Interviewer: What surface does the binder cover?

Designer: A largely helical face of a DUF1572 domain-containing protein from the Bacteroidota/Chlorobiota group, where aromatic and aliphatic side chains are bordered by polar loops. All structures and outcomes here are computed predictions, not measurements.

Interviewer: The target sequence is: MATKYTDNLRKLFRNYKSLSERAMAQLDNSQMHWRRDEHSNNVATIAKHMAGNMISRFTNFLTEDGEKPWRNRESEFDDDFSSREQLMDYWEKGWQCLFDAIEPLTDEGLDRTVKIRNEPHTVLEALNRQLTHYAYHAGQIVLLAKMQKGAEFESLSIPRGKSEEFNARMFS

The starting 64-residue minibinder is: STSEEMFEKAAEMLEKIMAGEADPDEYQDFNDLFWELEEKAEEDGDVEMMFKMAELMDKFLYNN

Does D29Y/M53W give the target a stronger partner than this?

Designer: No, a far weaker one is predicted, with no reliable bound structure. Binder Asp29, on helix 2, normally forms a salt bridge with target Arg36, and Met53, on helix 3, rests against target Tyr136. Lost charge or added bulk could be responsible.

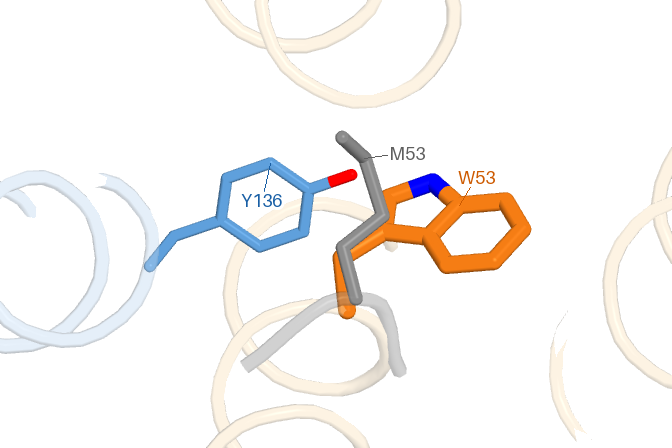
M53W beside target Tyr136, with the old side chain gray, the new one orange and target residues blue. Throughout, dashed lines are the polar contacts of just the one model drawn; the text counts only contacts that most of the models share.

Interviewer: I'm tempted to drop F51Q. Would I miss a better binder?

Designer: Yes, it is predicted to bind better and becomes the running best. Binder Phe51, on helix 3, lies against target Thr132, whereas glutamine only grazes it. A polar residue may suit this edge, but the contacts don't explain the gain.

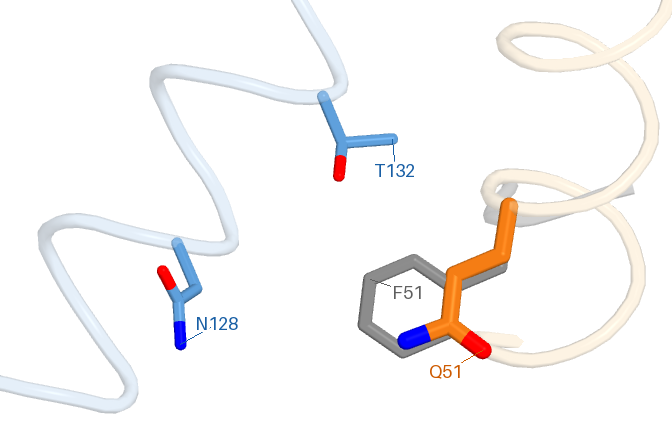
F51Q near target Asn128 and Thr132.

Interviewer: Would Y27D/F60N lose grip on the target?

Designer: Yes, its predicted grip loosens greatly, and its placement becomes uncertain. Binder Tyr27 covers target Leu143 and Met147, while Phe60 covers target Val142, Leu143 and Lys146. Small polar side chains probably cannot replace two rings over this greasy patch.

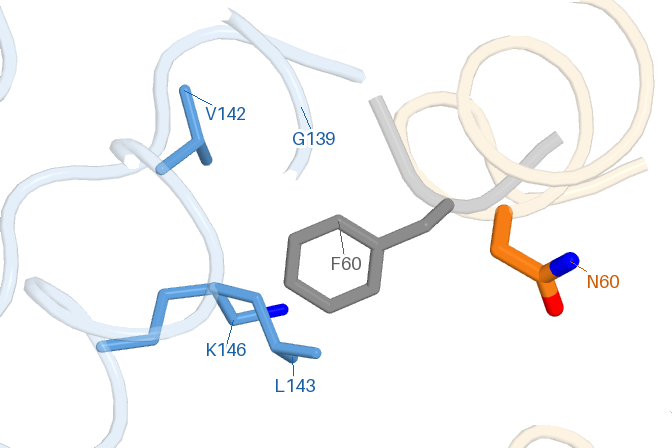
F60N with target Gly139, Val142, Leu143 and Lys146.

Interviewer: Does binding get worse or better with D25E?

Designer: Most likely neither, by prediction. The longer acid on helix 2 keeps the salt bridge to target Arg36, and losing the backbone hydrogen bond to it has little apparent cost.

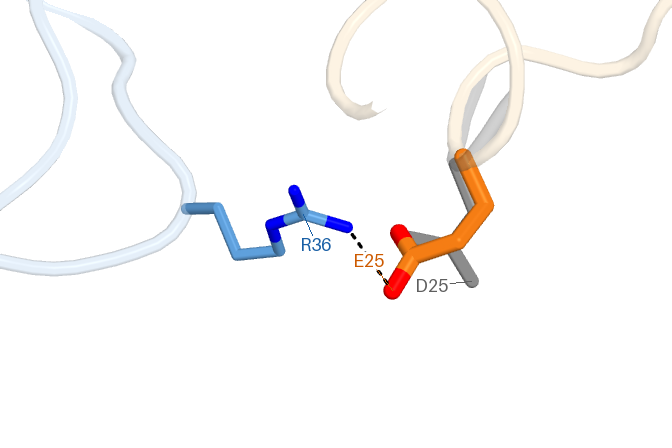
D25E beside target Arg36.

Interviewer: Does F30L make a stronger partner than the running best?

Designer: No, an equivalent one is predicted. Leucine on helix 2 meets target Leu143 as phenylalanine does. Binder Ile17 gains contact with that residue while Met57 loses it, suggesting the hydrophobic cluster can rearrange.

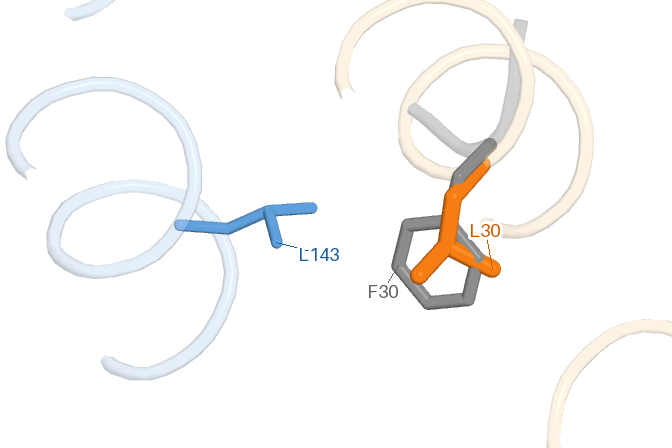
F30L against target Leu143.

Interviewer: Would dropping Q28K/E38D/F60L mean missing a better binder?

Designer: No, predicted binding declines. Binder residue 28 trades target Ser40 for Trp34 and stays against Arg36, now placing like charges together. Binder Asp38 keeps the hydrogen bond to target Tyr136 and adds one to His133. Binder Leu60 still touches target Val142 and Leu143 but misses Lys146. Repulsion or reduced coverage could explain the decline.

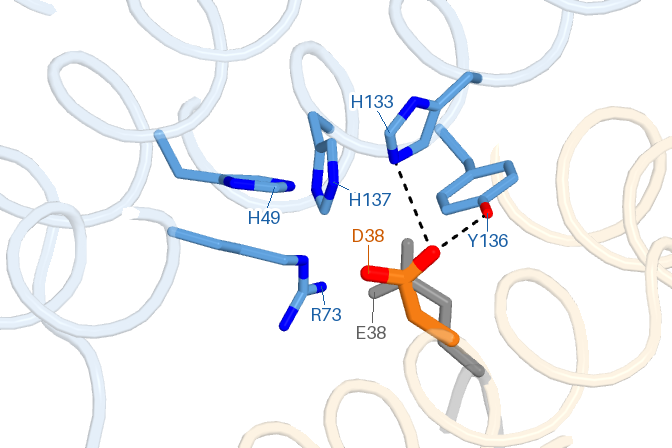
E38D among target His49, Arg73, His133, Tyr136 and His137.

Interviewer: If L14M were made, would it lose grip?

Designer: No, its modelled grip stays the same. Either side chain, over on helix 1, only brushes target Leu143.

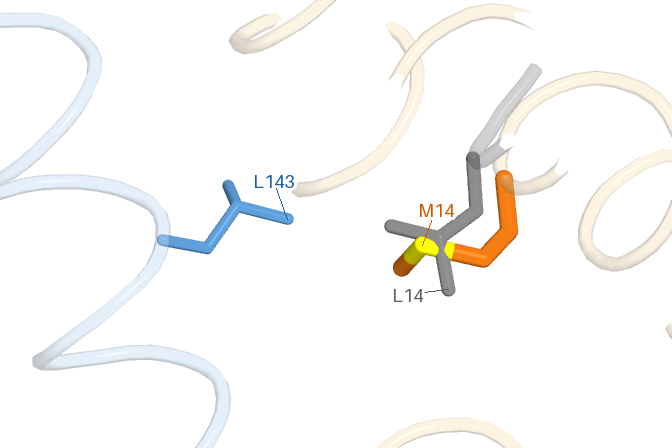
L14M near target Leu143.

Interviewer: Is binding worse or better with E38L/L61A/N63T?

Designer: Far worse, the prediction says, with no dependable binding arrangement. Leucine cannot make binder Glu38's hydrogen bond to target Tyr136, and alanine has less bulk than Leu61 to fill the space over target Gly139 and Val142. Binder Asn63 hardly reaches target Ser157, so I suspect the other two mutations, though they aren't separated.

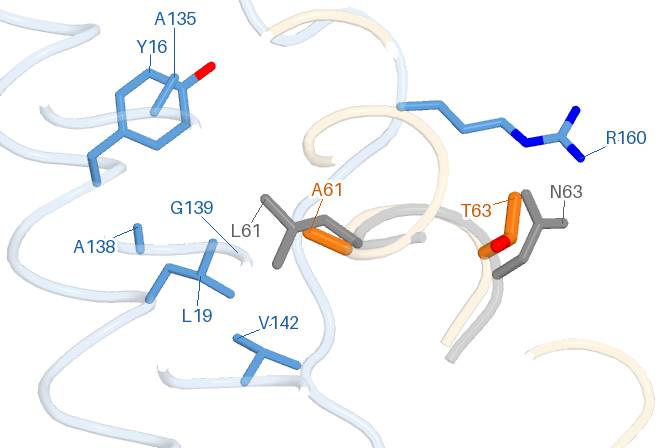
L61A and N63T, with target residues including Tyr16, Leu19, Gly139 and Val142.

Interviewer: Does D58N/N64S give the target a stronger partner?

Designer: Yes, a stronger one is predicted, and it is the new running best. Binder residue 58 keeps its hydrogen bond to target Tyr16. At the binder's tail, residue 64 keeps a backbone hydrogen bond to target Ser155 and swaps one to Ser157 for a backbone-to-backbone bond with Leu156. Binder Leu61 also gains target Leu19. The tail may sit more snugly.

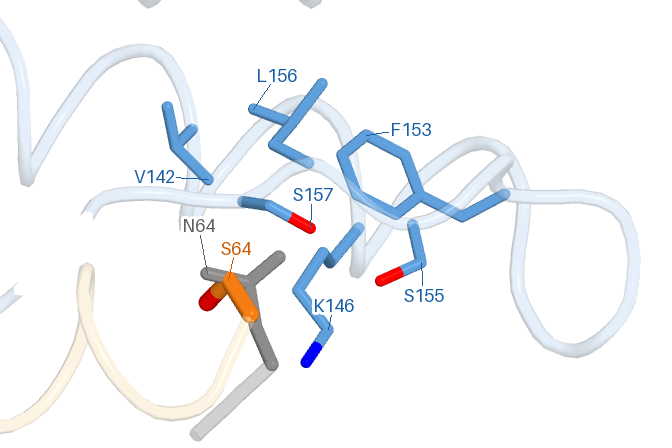
N64S near target Lys146, Phe153, Ser155, Leu156 and Ser157.

Interviewer: Suppose I leave out N63E/S64T. Do I miss a better binder?

Designer: No, it is expected to bind about the same. Binder residue 63 loses only a glancing contact with target Lys146. Binder Thr64 keeps the bond to target Ser155 and gives up the one to Leu156, perhaps compensating by leaning on Phe153.

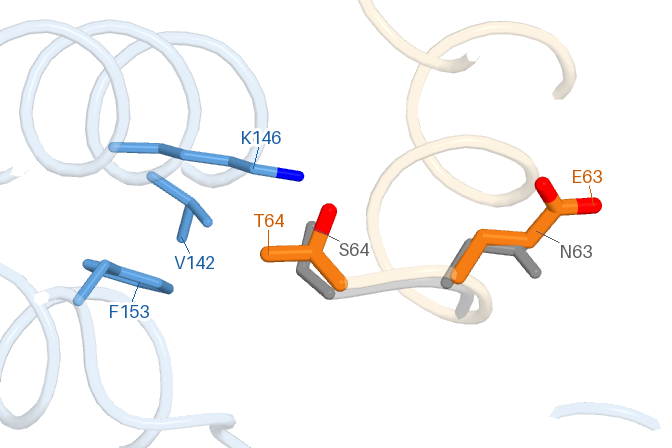
S64T and N63E near target Val142, Lys146 and Phe153.

Interviewer: Would F34L/E39D loosen the grip?

Designer: No, the computed grip holds steady. Binder Leu34, midway along helix 2, still fits against target Tyr136 and Gln140, adding a backbone hydrogen bond to Tyr136. The shorter Asp39 loses the salt bridge to target Arg73, and the hydrogen bonds to target Ser40 and Asn41 disappear, as does binder Glu38's to Tyr136. These polar links seem to allow some give.

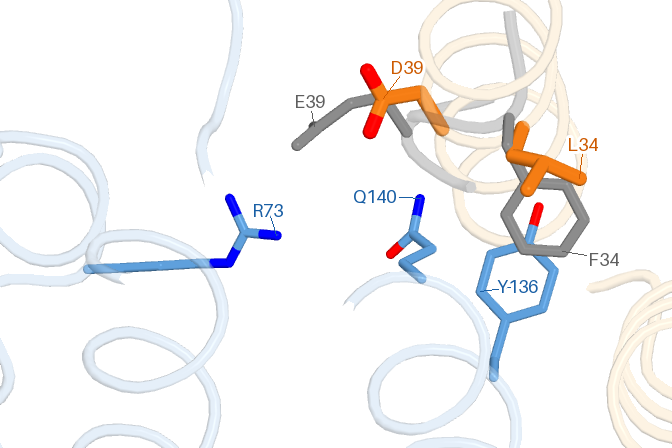
F34L and E39D with target Arg73, Tyr136 and Gln140.

Interviewer: Does binding get worse or better with P24K/D25S/Q28V?

Designer: Better, by prediction, so this becomes the running best. At the start of helix 2, Lys24 touches target Met147 as proline does, and Ser25 gives up the salt bridge and backbone bond to target Arg36. Binder Val28 retains the contacts with target Trp34 and Arg36 that glutamine has by this stage, and adds Met147. Extra hydrophobic contact may help, but no mutation can be credited alone.

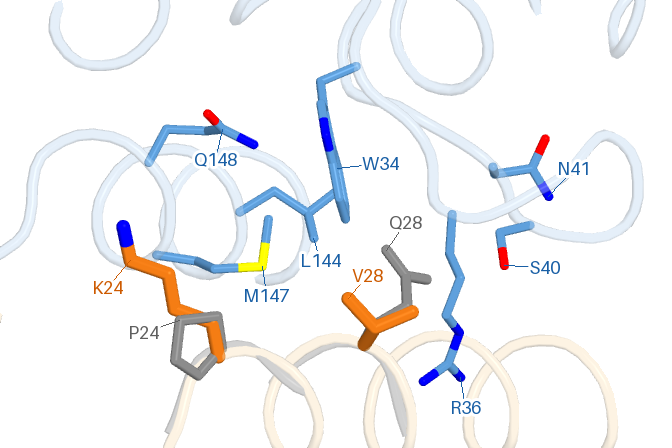
Q28V and P24K, with target residues including Trp34, Arg36 and Met147.

Interviewer: Does N31E make a stronger partner?

Designer: No, a comparable one is predicted. Glutamate keeps the hydrogen bond to target Gln140 but, lacking asparagine's amide, loses the one to the backbone of target Asn41. Its packing spreads from target Leu144 to Gln140 and Leu143, which may offset that.

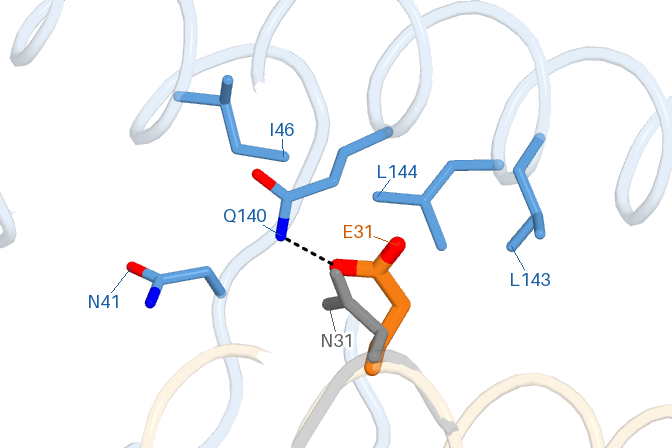
N31E among target Asn41, Ile46, Gln140, Leu143 and Leu144.

Interviewer: Would skipping N58D cost me a better binder?

Designer: No, predicted binding is about the same. Acid and amide both hydrogen-bond to target Tyr16. This reversal suggests that N64S matters more in the earlier D58N/N64S gain.

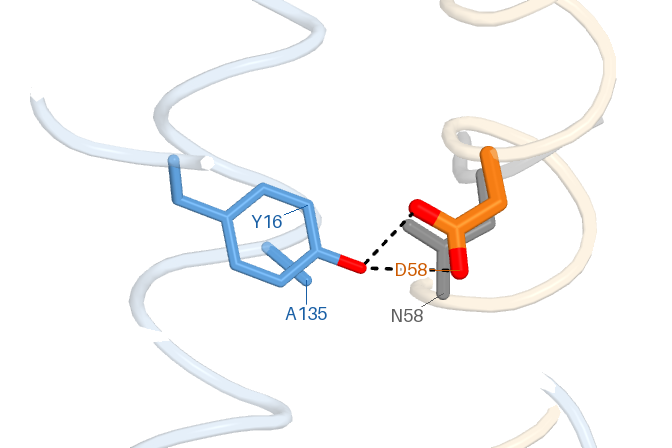
N58D near target Tyr16 and Ala135.

Interviewer: Would E38D alone lose grip?

Designer: No, its modelled grip is unchanged. Aspartate keeps the packing and hydrogen bond with target Tyr136, and switches its histidine partner from target His137 to His133. That points to Q28K or F60L in the earlier triple's decline, although the background differs.

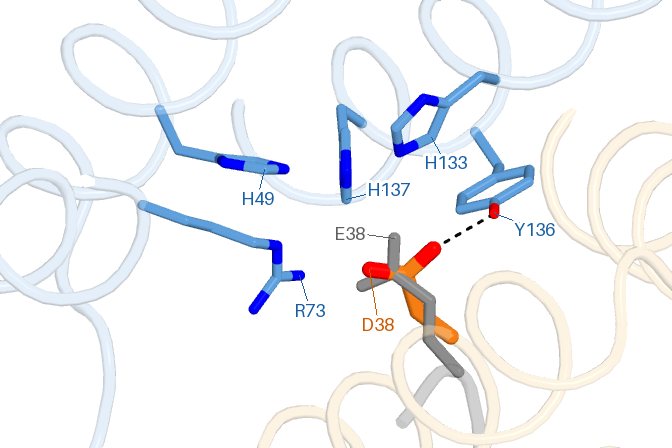
E38D with target His49, Arg73, His133, Tyr136 and His137.

Interviewer: Is binding worse or better with K24E/D32K?

Designer: Far worse, according to the prediction. Binder Glu24 still touches target Met147, but Lys32 loses aspartate's salt bridge to target Arg36 and hydrogen bond to Ser40, with no lasting contact in exchange. Binder Asn31 also lets go of target Asn41. Charge reversal beside the arginine is the likelier cause, though it isn't isolated.

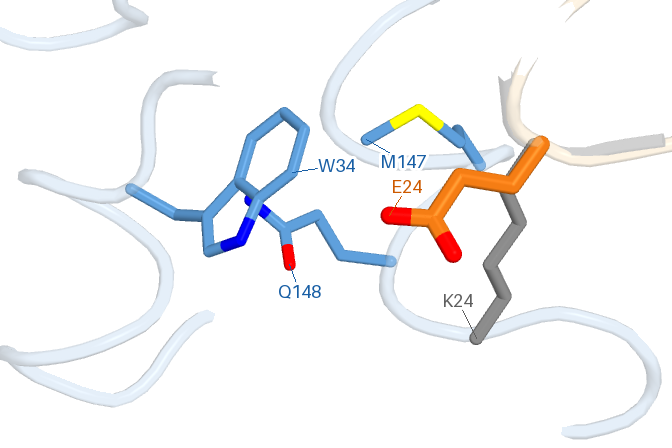
K24E near target Trp34, Met147 and Gln148.

Interviewer: Which design is best overall?

Designer: The one carrying P24K/D25S/Q28V/F51Q/D58N/N64S, with a confidently modelled interface and far better predicted binding than the start.

Its sequence is: STSEEMFEKAAEMLEKIMAGEADKSEYVDFNDLFWELEEKAEEDGDVEMMQKMAELMNKFLYNS

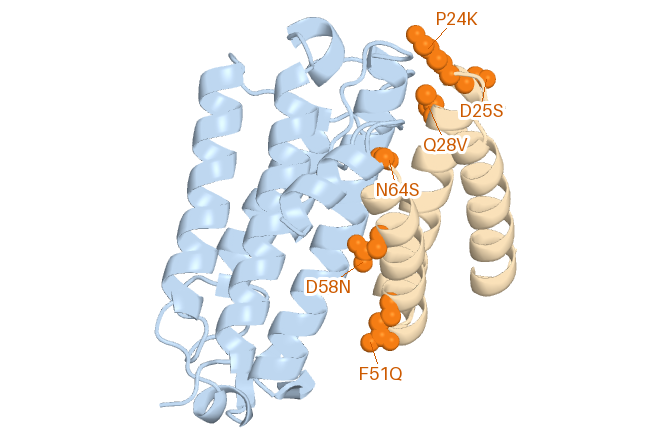
The final complex, with the target pale blue, the binder pale orange and side chains that differ from the start as orange spheres.

Interviewer: What does this target want from a binder?

Designer: The predictions favor substantial hydrophobic cover from binder Tyr27, Phe60 and Leu61 over target Val142, Leu143 and Met147, with Val28 alongside. Leucine serves as well as phenylalanine at binder positions 30 and 34. Binder Trp35 nestles among target His49, Phe77 and His137, though no variant tests it.

For polar contacts, they favor binder acids at 29 and 32 facing target Arg36, an acid at 38 beside target Tyr136, and a hydrogen-bonding group at 58 for target Tyr16. Glutamine suits binder position 51, and serine or threonine suits 64. The changes to avoid, all inferred from combined mutations, are positive charge near target Arg36, bulky rings at binder positions 29 and 53, and smaller or polar replacements at 27, 60 and 61.